# Tuning a nanobody against a Salinigranum tautomerase family protein

The target, a tautomerase family protein from Salinigranum: MPHLRFETTATPHDRRAFTEWVTERFAEIMETGTSHVGVSLRIRDGRDLALGRAGPDEDVALVDADVRAGRTDEQRRELAVSIVERLADRWGLPEENVYLVYTEHDGRDFHLVEGALASWDETEADTGATRREE

The starting binder, a 120-residue nanobody: QVQLQESGGGLVQAGGSLRLSCAASGSIILIFRFDWDRQAPGKQRELVATIRYAGITKYADSVKGRFTISRDNAKNTVYLQMNSLKPEDTAVYYCNAEVSRRSRPSEDYWGQGTQVTVSS

Folding the sequences together gives this model.
Amino acid sequence: MPHLRFETTATPHDRRAFTEWVTERFAEIMETGTSHVGVSLRIRDGRDLALGRAGPDEDVALVDADVRAGRTDEQRRELAVSIVERLADRWGLPEENVYLVYTEHDGRDFHLVEGALASWDETEADTGATRREE
Amino acid sequence: QVQLQESGGGLVQAGGSLRLSCAASGSIILIFRFDWDRQAPGKQRELVATIRYAGITKYADSVKGRFTISRDNAKNTVYLQMNSLKPEDTAVYYCNAEVSRRSRPSEDYWGQGTQVTVSS
Repeated sequence: MPHLRFETTATPHDRRAFTEWVTERFAEIMETGTSHVGVSLRIRDGRDLALGRAGPDEDVALVDADVRAGRTDEQRRELAVSIVERLADRWGLPEENVYLVYTEHDGRDFHLVEGALASWDETEADTGATRREE
Repeated sequence: QVQLQESGGGLVQAGGSLRLSCAASGSIILIFRFDWDRQAPGKQRELVATIRYAGITKYADSVKGRFTISRDNAKNTVYLQMNSLKPEDTAVYYCNAEVSRRSRPSEDYWGQGTQVTVSS
């Protein structure tokens, strides 16, 4: 369901481990399955990415989280703090230089080959995802 | 730094109820997870219930339907409402918290435990 896009000037290691961690952490916090979680990571030259509070030699990260509407403020805050902590711990980013923005969309705006999520969305919205629990 | 303090333990008759509390204090951004664990004499410590910041809960099978975990995020406090208590619930109950702090990786902290004794 979500599209999580990361841009950073940091020089990361273990990039696969990071995108996998984000996928699992999202699924846990948002009570959903992993199969519809999209994560991308782009490494930027320090001249190509800026955050107004950051000094010229400081690393930054910008995070766009396109998510389905219906989650709580607490779920969004838990995920945001978790991501900030992970970036700081693993890649050395100053915590204050991580900026995450949520954009919520109706489920009908999310499309896979199976169709738009809103077309079967009422049951999934109540439970998070079709695979959340068995 | 970060300290956890349990309260609310005691002696109760079988079928009775108790409410445990655990308050976290110190430099805290948020507490990702609270757990209640218990350890009976001669037994291994076992997870009783867990609750995440967002309110997601899980329970050990032995307590489902009888125990309810809840939290107050503004007070950094977790509660365990224990109903229909059985002698088998007799144990020291421990609070555990996964705490996010500024400029440090999150870490688990433990309280010192509170005794719950259920008499038949």

The site is mostly helical and acidic: target glutamates, including E78, E85 and E95, flank the hydrophobic V81. The nanobody's binding loops are CDR1, CDR2 and CDR3. Numbering runs sequentially along each chain, without an antibody scheme.

All structures and binding outcomes here are computed, not measured. Each mutant is compared with the parent sequence, the best design so far.

## Y53K+R101Y

Problem: True or false: Y53K+R101Y is predicted to outperform the parent sequence.

Solution: False; it does far worse. In CDR2, Y53 rests against target E74, R77 and E78, while R101 in CDR3 only grazes target E95. The mutant cannot be placed reliably. Losing the ring at 53 is a plausible cause, but neither mutation is tested alone.

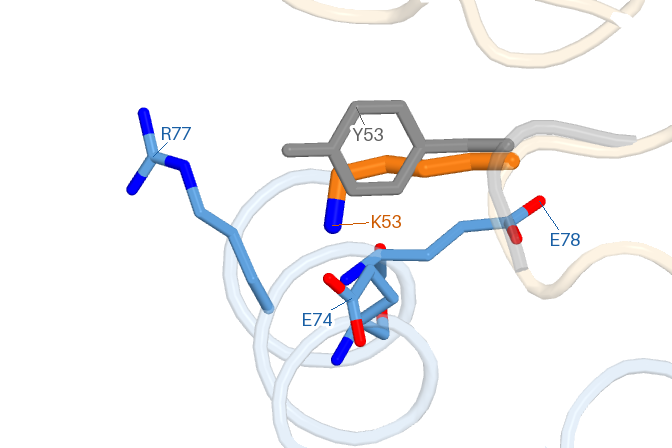
Y53K overlaid on the parent pose, with the old side chain gray, the new one orange, and target E74, R77 and E78 blue. Dashes in these pictures mark polar contacts in a single prediction; a bond that most other predictions lack is treated as absent in the text.

## A54K+S103H

Problem: Does A54K+S103H compromise predicted binding?

Solution: Yes, severely. A54 in CDR2 sits against target Q75 and makes a backbone hydrogen bond to target E78; S103 in CDR3 makes one to target E95. No dependable pose emerges. Lysine may be too bulky despite its complementary charge, though histidine could also contribute.

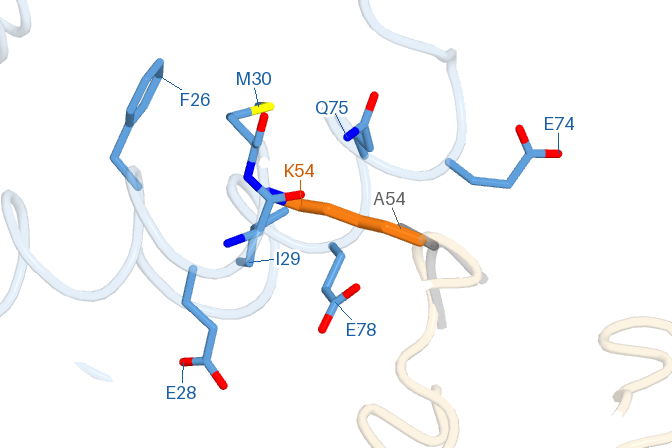
A54K overlaid on the parent pose, near target E74, Q75 and E78.

## F32L

Problem: How does F32L change predicted affinity?

Solution: It lowers it. F32 in CDR1 lies across target E78, V81 and S82, and with leucine the binding position becomes uncertain. Both side chains are hydrophobic, so phenylalanine's size and flat shape probably matter.

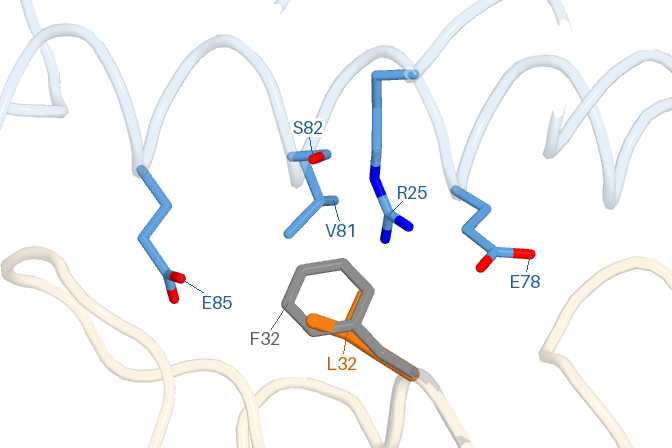
F32L overlaid on the parent pose, beside target E78, V81 and S82.

## Y53F+S103N

Problem: My budget covers only mutants expected to improve binding. Does Y53F+S103N qualify?

Solution: It does; predicted binding rises, and both mutations are kept. F53 retains tyrosine's contacts with target E74, R77 and E78, and N103 preserves the backbone hydrogen bond to target E95. These unchanged contacts don't explain the gain or reveal which mutation supplies it.

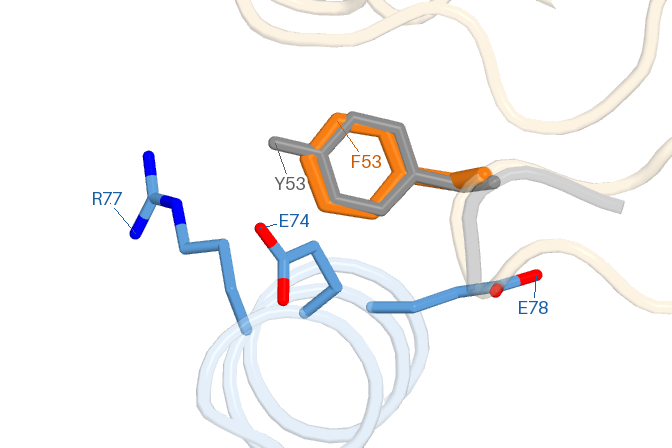
Y53F beside target E74, R77 and E78.

## N103Q

Problem: Tighter or looser modelled binding after N103Q?

Solution: Neither, really, so N103 stays. The longer glutamine keeps the backbone bond to target E95 and adds a hydrogen bond to target E96. That bond may simply replace one with water, yielding little.

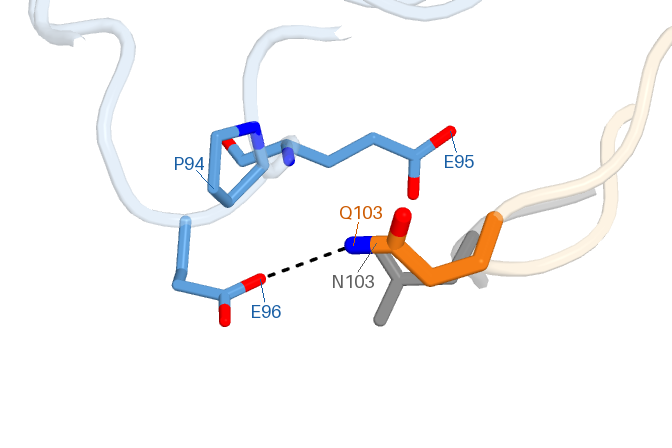
N103Q beside target P94, E95 and E96.

## F32W+S106A

Problem: Does F32W+S106A gain or lose computed affinity?

Solution: It loses a great deal. F32 covers target E78, V81, S82 and E85, while S106 in CDR3 hydrogen-bonds to that same E85 through backbone and side chain. The mutant has no trustworthy pose. Tryptophan may be oversized, but alanine also removes a hydroxyl, and this pair cannot separate the effects.

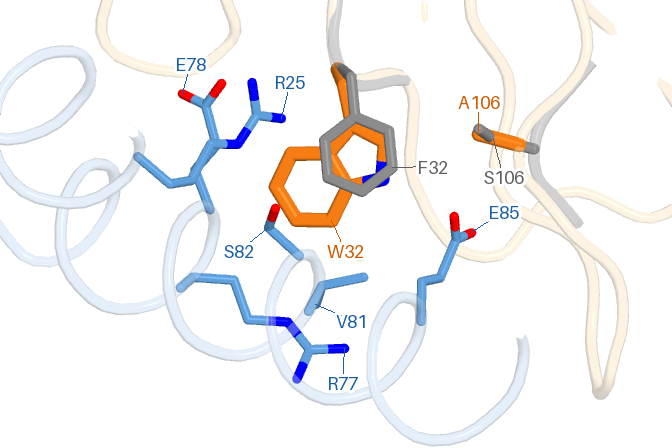
F32W+S106A overlaid on the parent pose, near target E78, V81, S82 and E85.

## T57Y

Problem: True or false: T57Y is expected to bind better than the parent sequence.

Solution: True, and it is carried forward. T57 in CDR2 has no consistent contact with the target. Tyrosine reaches target loop residues R132 and E133 and hydrogen-bonds to the latter's backbone, although new contacts alone don't establish the cause of a gain.

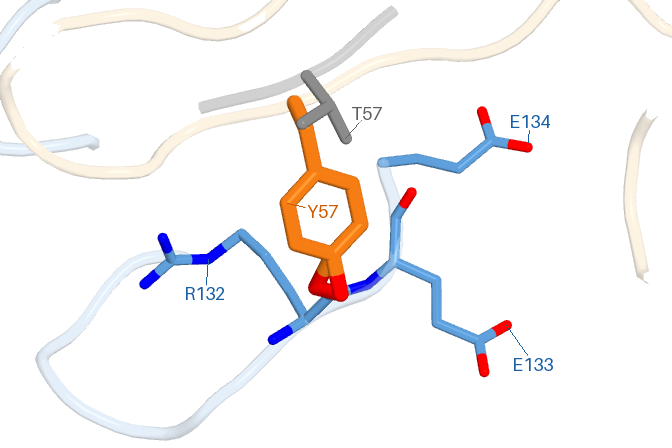
T57Y beside target R132, E133 and E134.

## F53V

Problem: Does F53V compromise modelled binding?

Solution: Yes, badly. F53 lies against target E74, R77 and E78, whose charged tips sit on hydrocarbon stems that a ring can cover. Short, branched valine probably cannot span them, and the mutant finds no convincing pose.

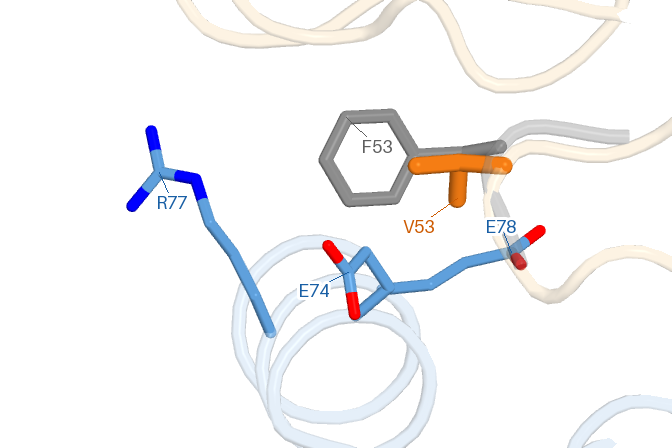
F53V beside target E74, R77 and E78.

## F32Y+F53I

Problem: What does F32Y+F53I do to predicted affinity?

Solution: It lowers it sharply. The two binder phenylalanines cover a helical stretch from target E74 to E85, and without them placement is unreliable. An awkwardly buried hydroxyl at 32, the missing ring at 53, or both could be responsible.

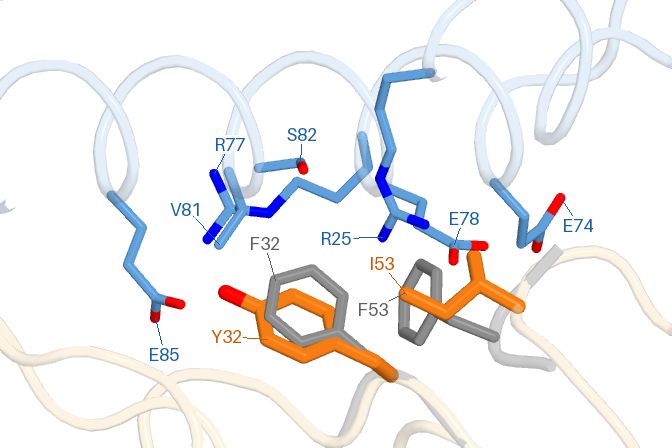
F32Y+F53I overlaid on the parent pose, along target E74, R77, E78, V81, S82 and E85.

## R52E+S100Q

Problem: If I can afford only predicted improvements, does R52E+S100Q qualify?

Solution: No; computed binding falls steeply. R52 in CDR2 forms salt bridges with target E28 and E78, despite the nearby positive target R25. S100 in CDR3 hydrogen-bonds to target E85. The mutant's pose is unresolved. Reversing the charge likely turns those bridges into repulsion, though S100Q may share the blame.

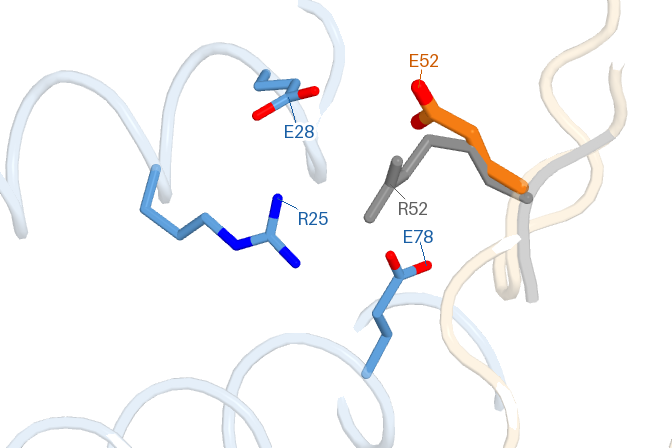
R52E overlaid on the parent pose, near target R25, E28 and E78.

## L30M+I56Y

Problem: Is predicted binding tighter or looser after L30M+I56Y?

Solution: Much looser. In CDR1, methionine keeps L30's contact with target V81 and adds target R77 and E78. In CDR2, I56 nestles against target I29 and E31, whereas tyrosine merely brushes the latter. A poor fit at 56 may outweigh the added contacts, but neither mutation is isolated.

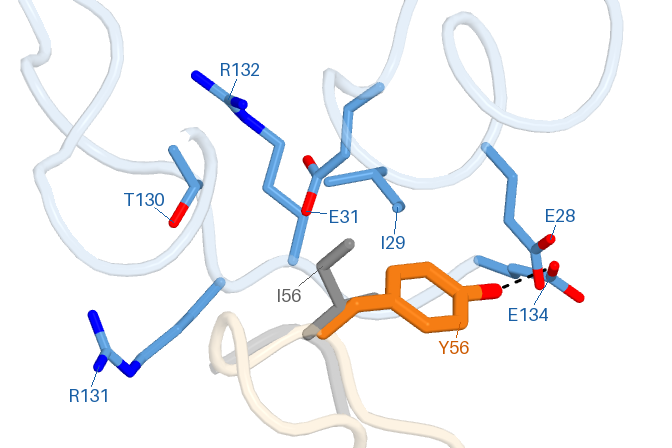
I56Y near target E28, I29 and E31.

## Y57K

Problem: Does Y57K gain or lose modelled affinity?

Solution: Neither; it roughly ties, and Y57 stays. Lysine gives up tyrosine's contacts with target R132 and E133 and makes no lasting replacements. Those contacts therefore don't explain the earlier gain well. Perhaps replacing threonine is what helps, or lysine's charge compensates near an acidic surface.

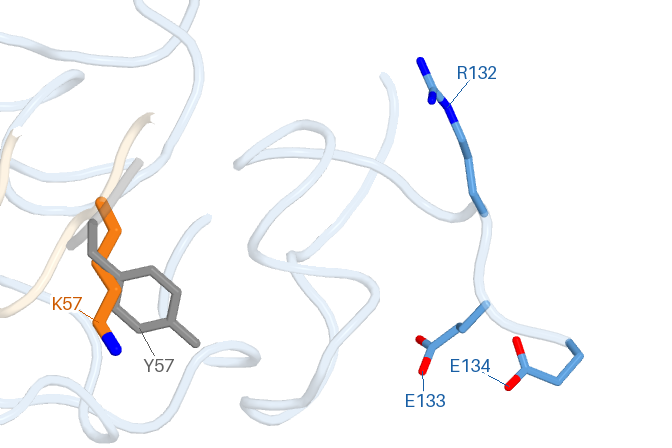
Y57K near target R132, E133 and E134.

## S100F

Problem: True or false: S100F beats the parent sequence in computed binding.

Solution: True, and F100 is kept. Serine's hydrogen bond to target E85 gives way to a ring resting on target V81, E85 and E95. Elsewhere, binder P105 picks up contact with target D89, while binder Y57 loses its packing against target E133. Covering the hydrophobic valine plausibly outweighs the lost bond.

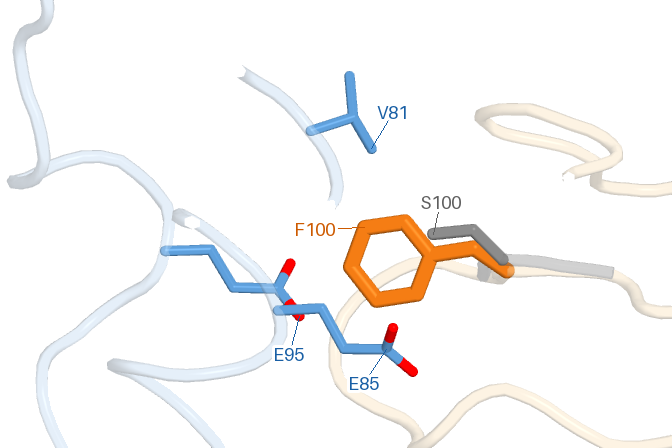
S100F beside target V81, E85 and E95.

## L30G

Problem: Is L30G expected to compromise binding?

Solution: Yes, heavily. Binder L30 leans on target V81, and with glycine no clear pose remains. Removing the side chain probably sacrifices hydrophobic contact and may also loosen CDR1.

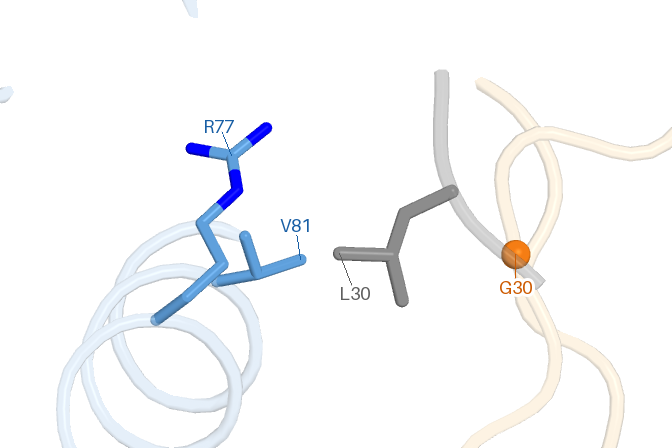
L30G near target R77 and V81.

## L30I+S106A

Problem: How does L30I+S106A change computed affinity?

Solution: It raises it, and both mutations are kept. Like leucine, I30 touches target V81. A106 loses serine's side-chain hydrogen bond to target E85, but keeps the backbone bond and nestles against that residue. Either mutation could supply the gain. Alanine's acceptability here suggests that tryptophan is the trouble in F32W+S106A.

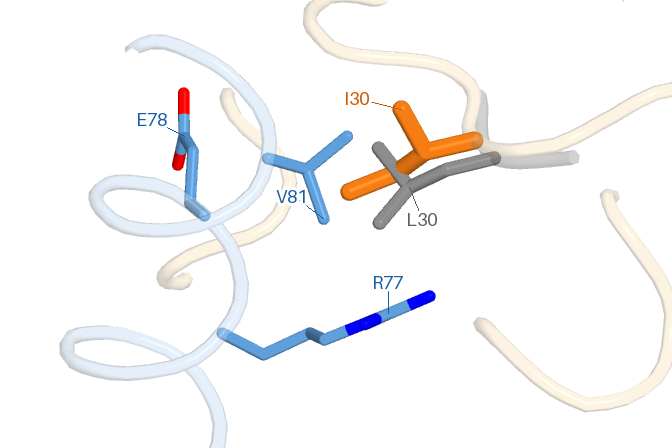
L30I beside target R77, E78 and V81.

## I29V

Problem: Does I29V earn a place in a budget reserved for improvements?

Solution: No; predicted binding is flat, and binder I29 stays. This CDR1 residue only skims target R77, V81 and E95, and valine still skims the first two. Trimming such a marginal contact apparently costs little.

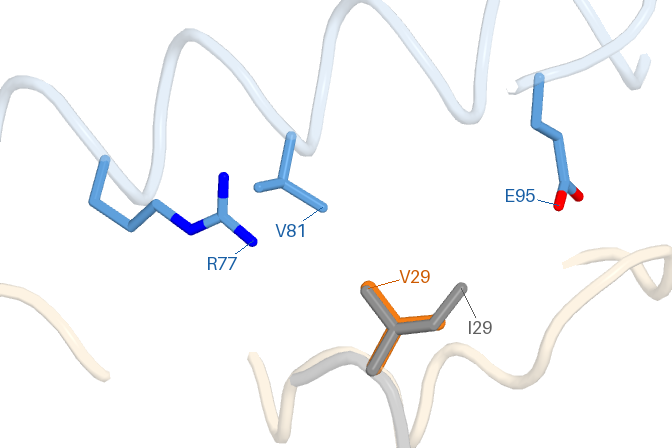
Binder I29V near target R77, V81 and E95.

## I30D+A106R

Problem: Tighter or looser computed binding after I30D+A106R?

Solution: Far looser. I30 and A106 sit against target V81 and E85 respectively, and the mutant cannot be positioned with confidence. Aspartate brings negative charge to a hydrophobic contact among glutamates, while arginine may crowd its site. Either could do the damage.

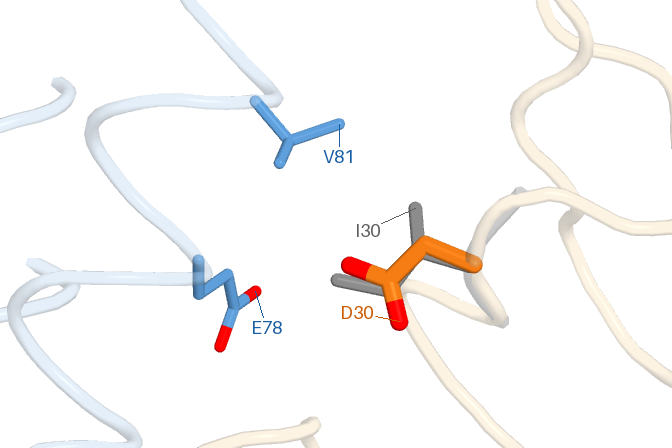
I30D overlaid on the parent pose, near target E78 and V81.

## I31V

Problem: Does I31V gain or lose predicted affinity?

Solution: It loses a lot. Neither side chain at this CDR1 position touches the target consistently, so contacts don't explain the drop. Isoleucine may help shape the loop that presents binder I30 and F32.

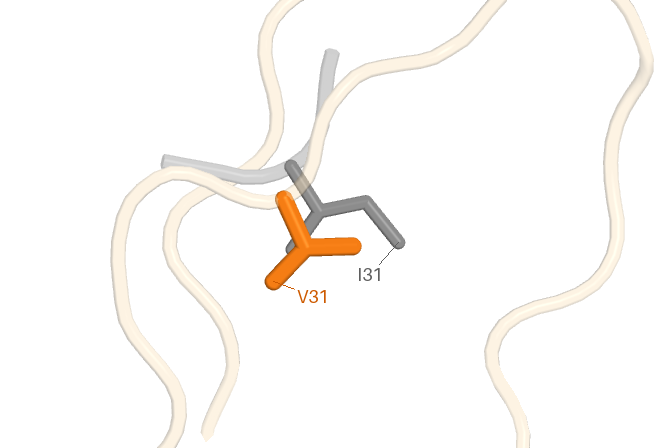
Binder I31V, with no target residue close enough to draw.

## The resulting design

The best design carries L30I+Y53F+T57Y+S100F+S103N+S106A. It has a confidently modelled interface and is predicted to bind far better than the starting nanobody.

Its sequence: QVQLQESGGGLVQAGGSLRLSCAASGSIIIIFRFDWDRQAPGKQRELVATIRFAGIYKYADSVKGRFTISRDNAKNTVYLQMNSLKPEDTAVYYCNAEVFRRNRPAEDYWGQGTQVTVSS

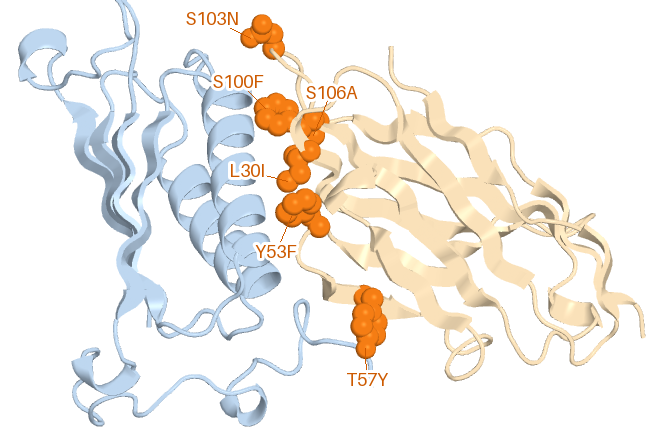
The final complex, with the target pale blue, the binder pale orange and the changed side chains as orange spheres.

## What this target wants

The predictions favor hydrophobic cover over target V81 and the stems of its charged neighbors. On the binder, that means isoleucine or leucine at 30 and phenylalanine at 32, 53 and 100.

Around that patch, they favor designs with arginine at binder 52, pairing with target E28 and E78, and at 102, pairing with target E95 and E96. Backbone hydrogen bonds come from binder A54, N103 and A106, while binder I56 and P105 add packing. There is some freedom at binder 29 (isoleucine or valine), 57 (tyrosine or lysine) and 103 (asparagine or glutamine).

The predictions disfavor shrinking binder 30, 32 or 53, and even trimming I31, which has no regular target partner. Paired mutations also caution, less conclusively, against negative charge at binder 30 or 52 and extra bulk at 32, 54, 56 or 106.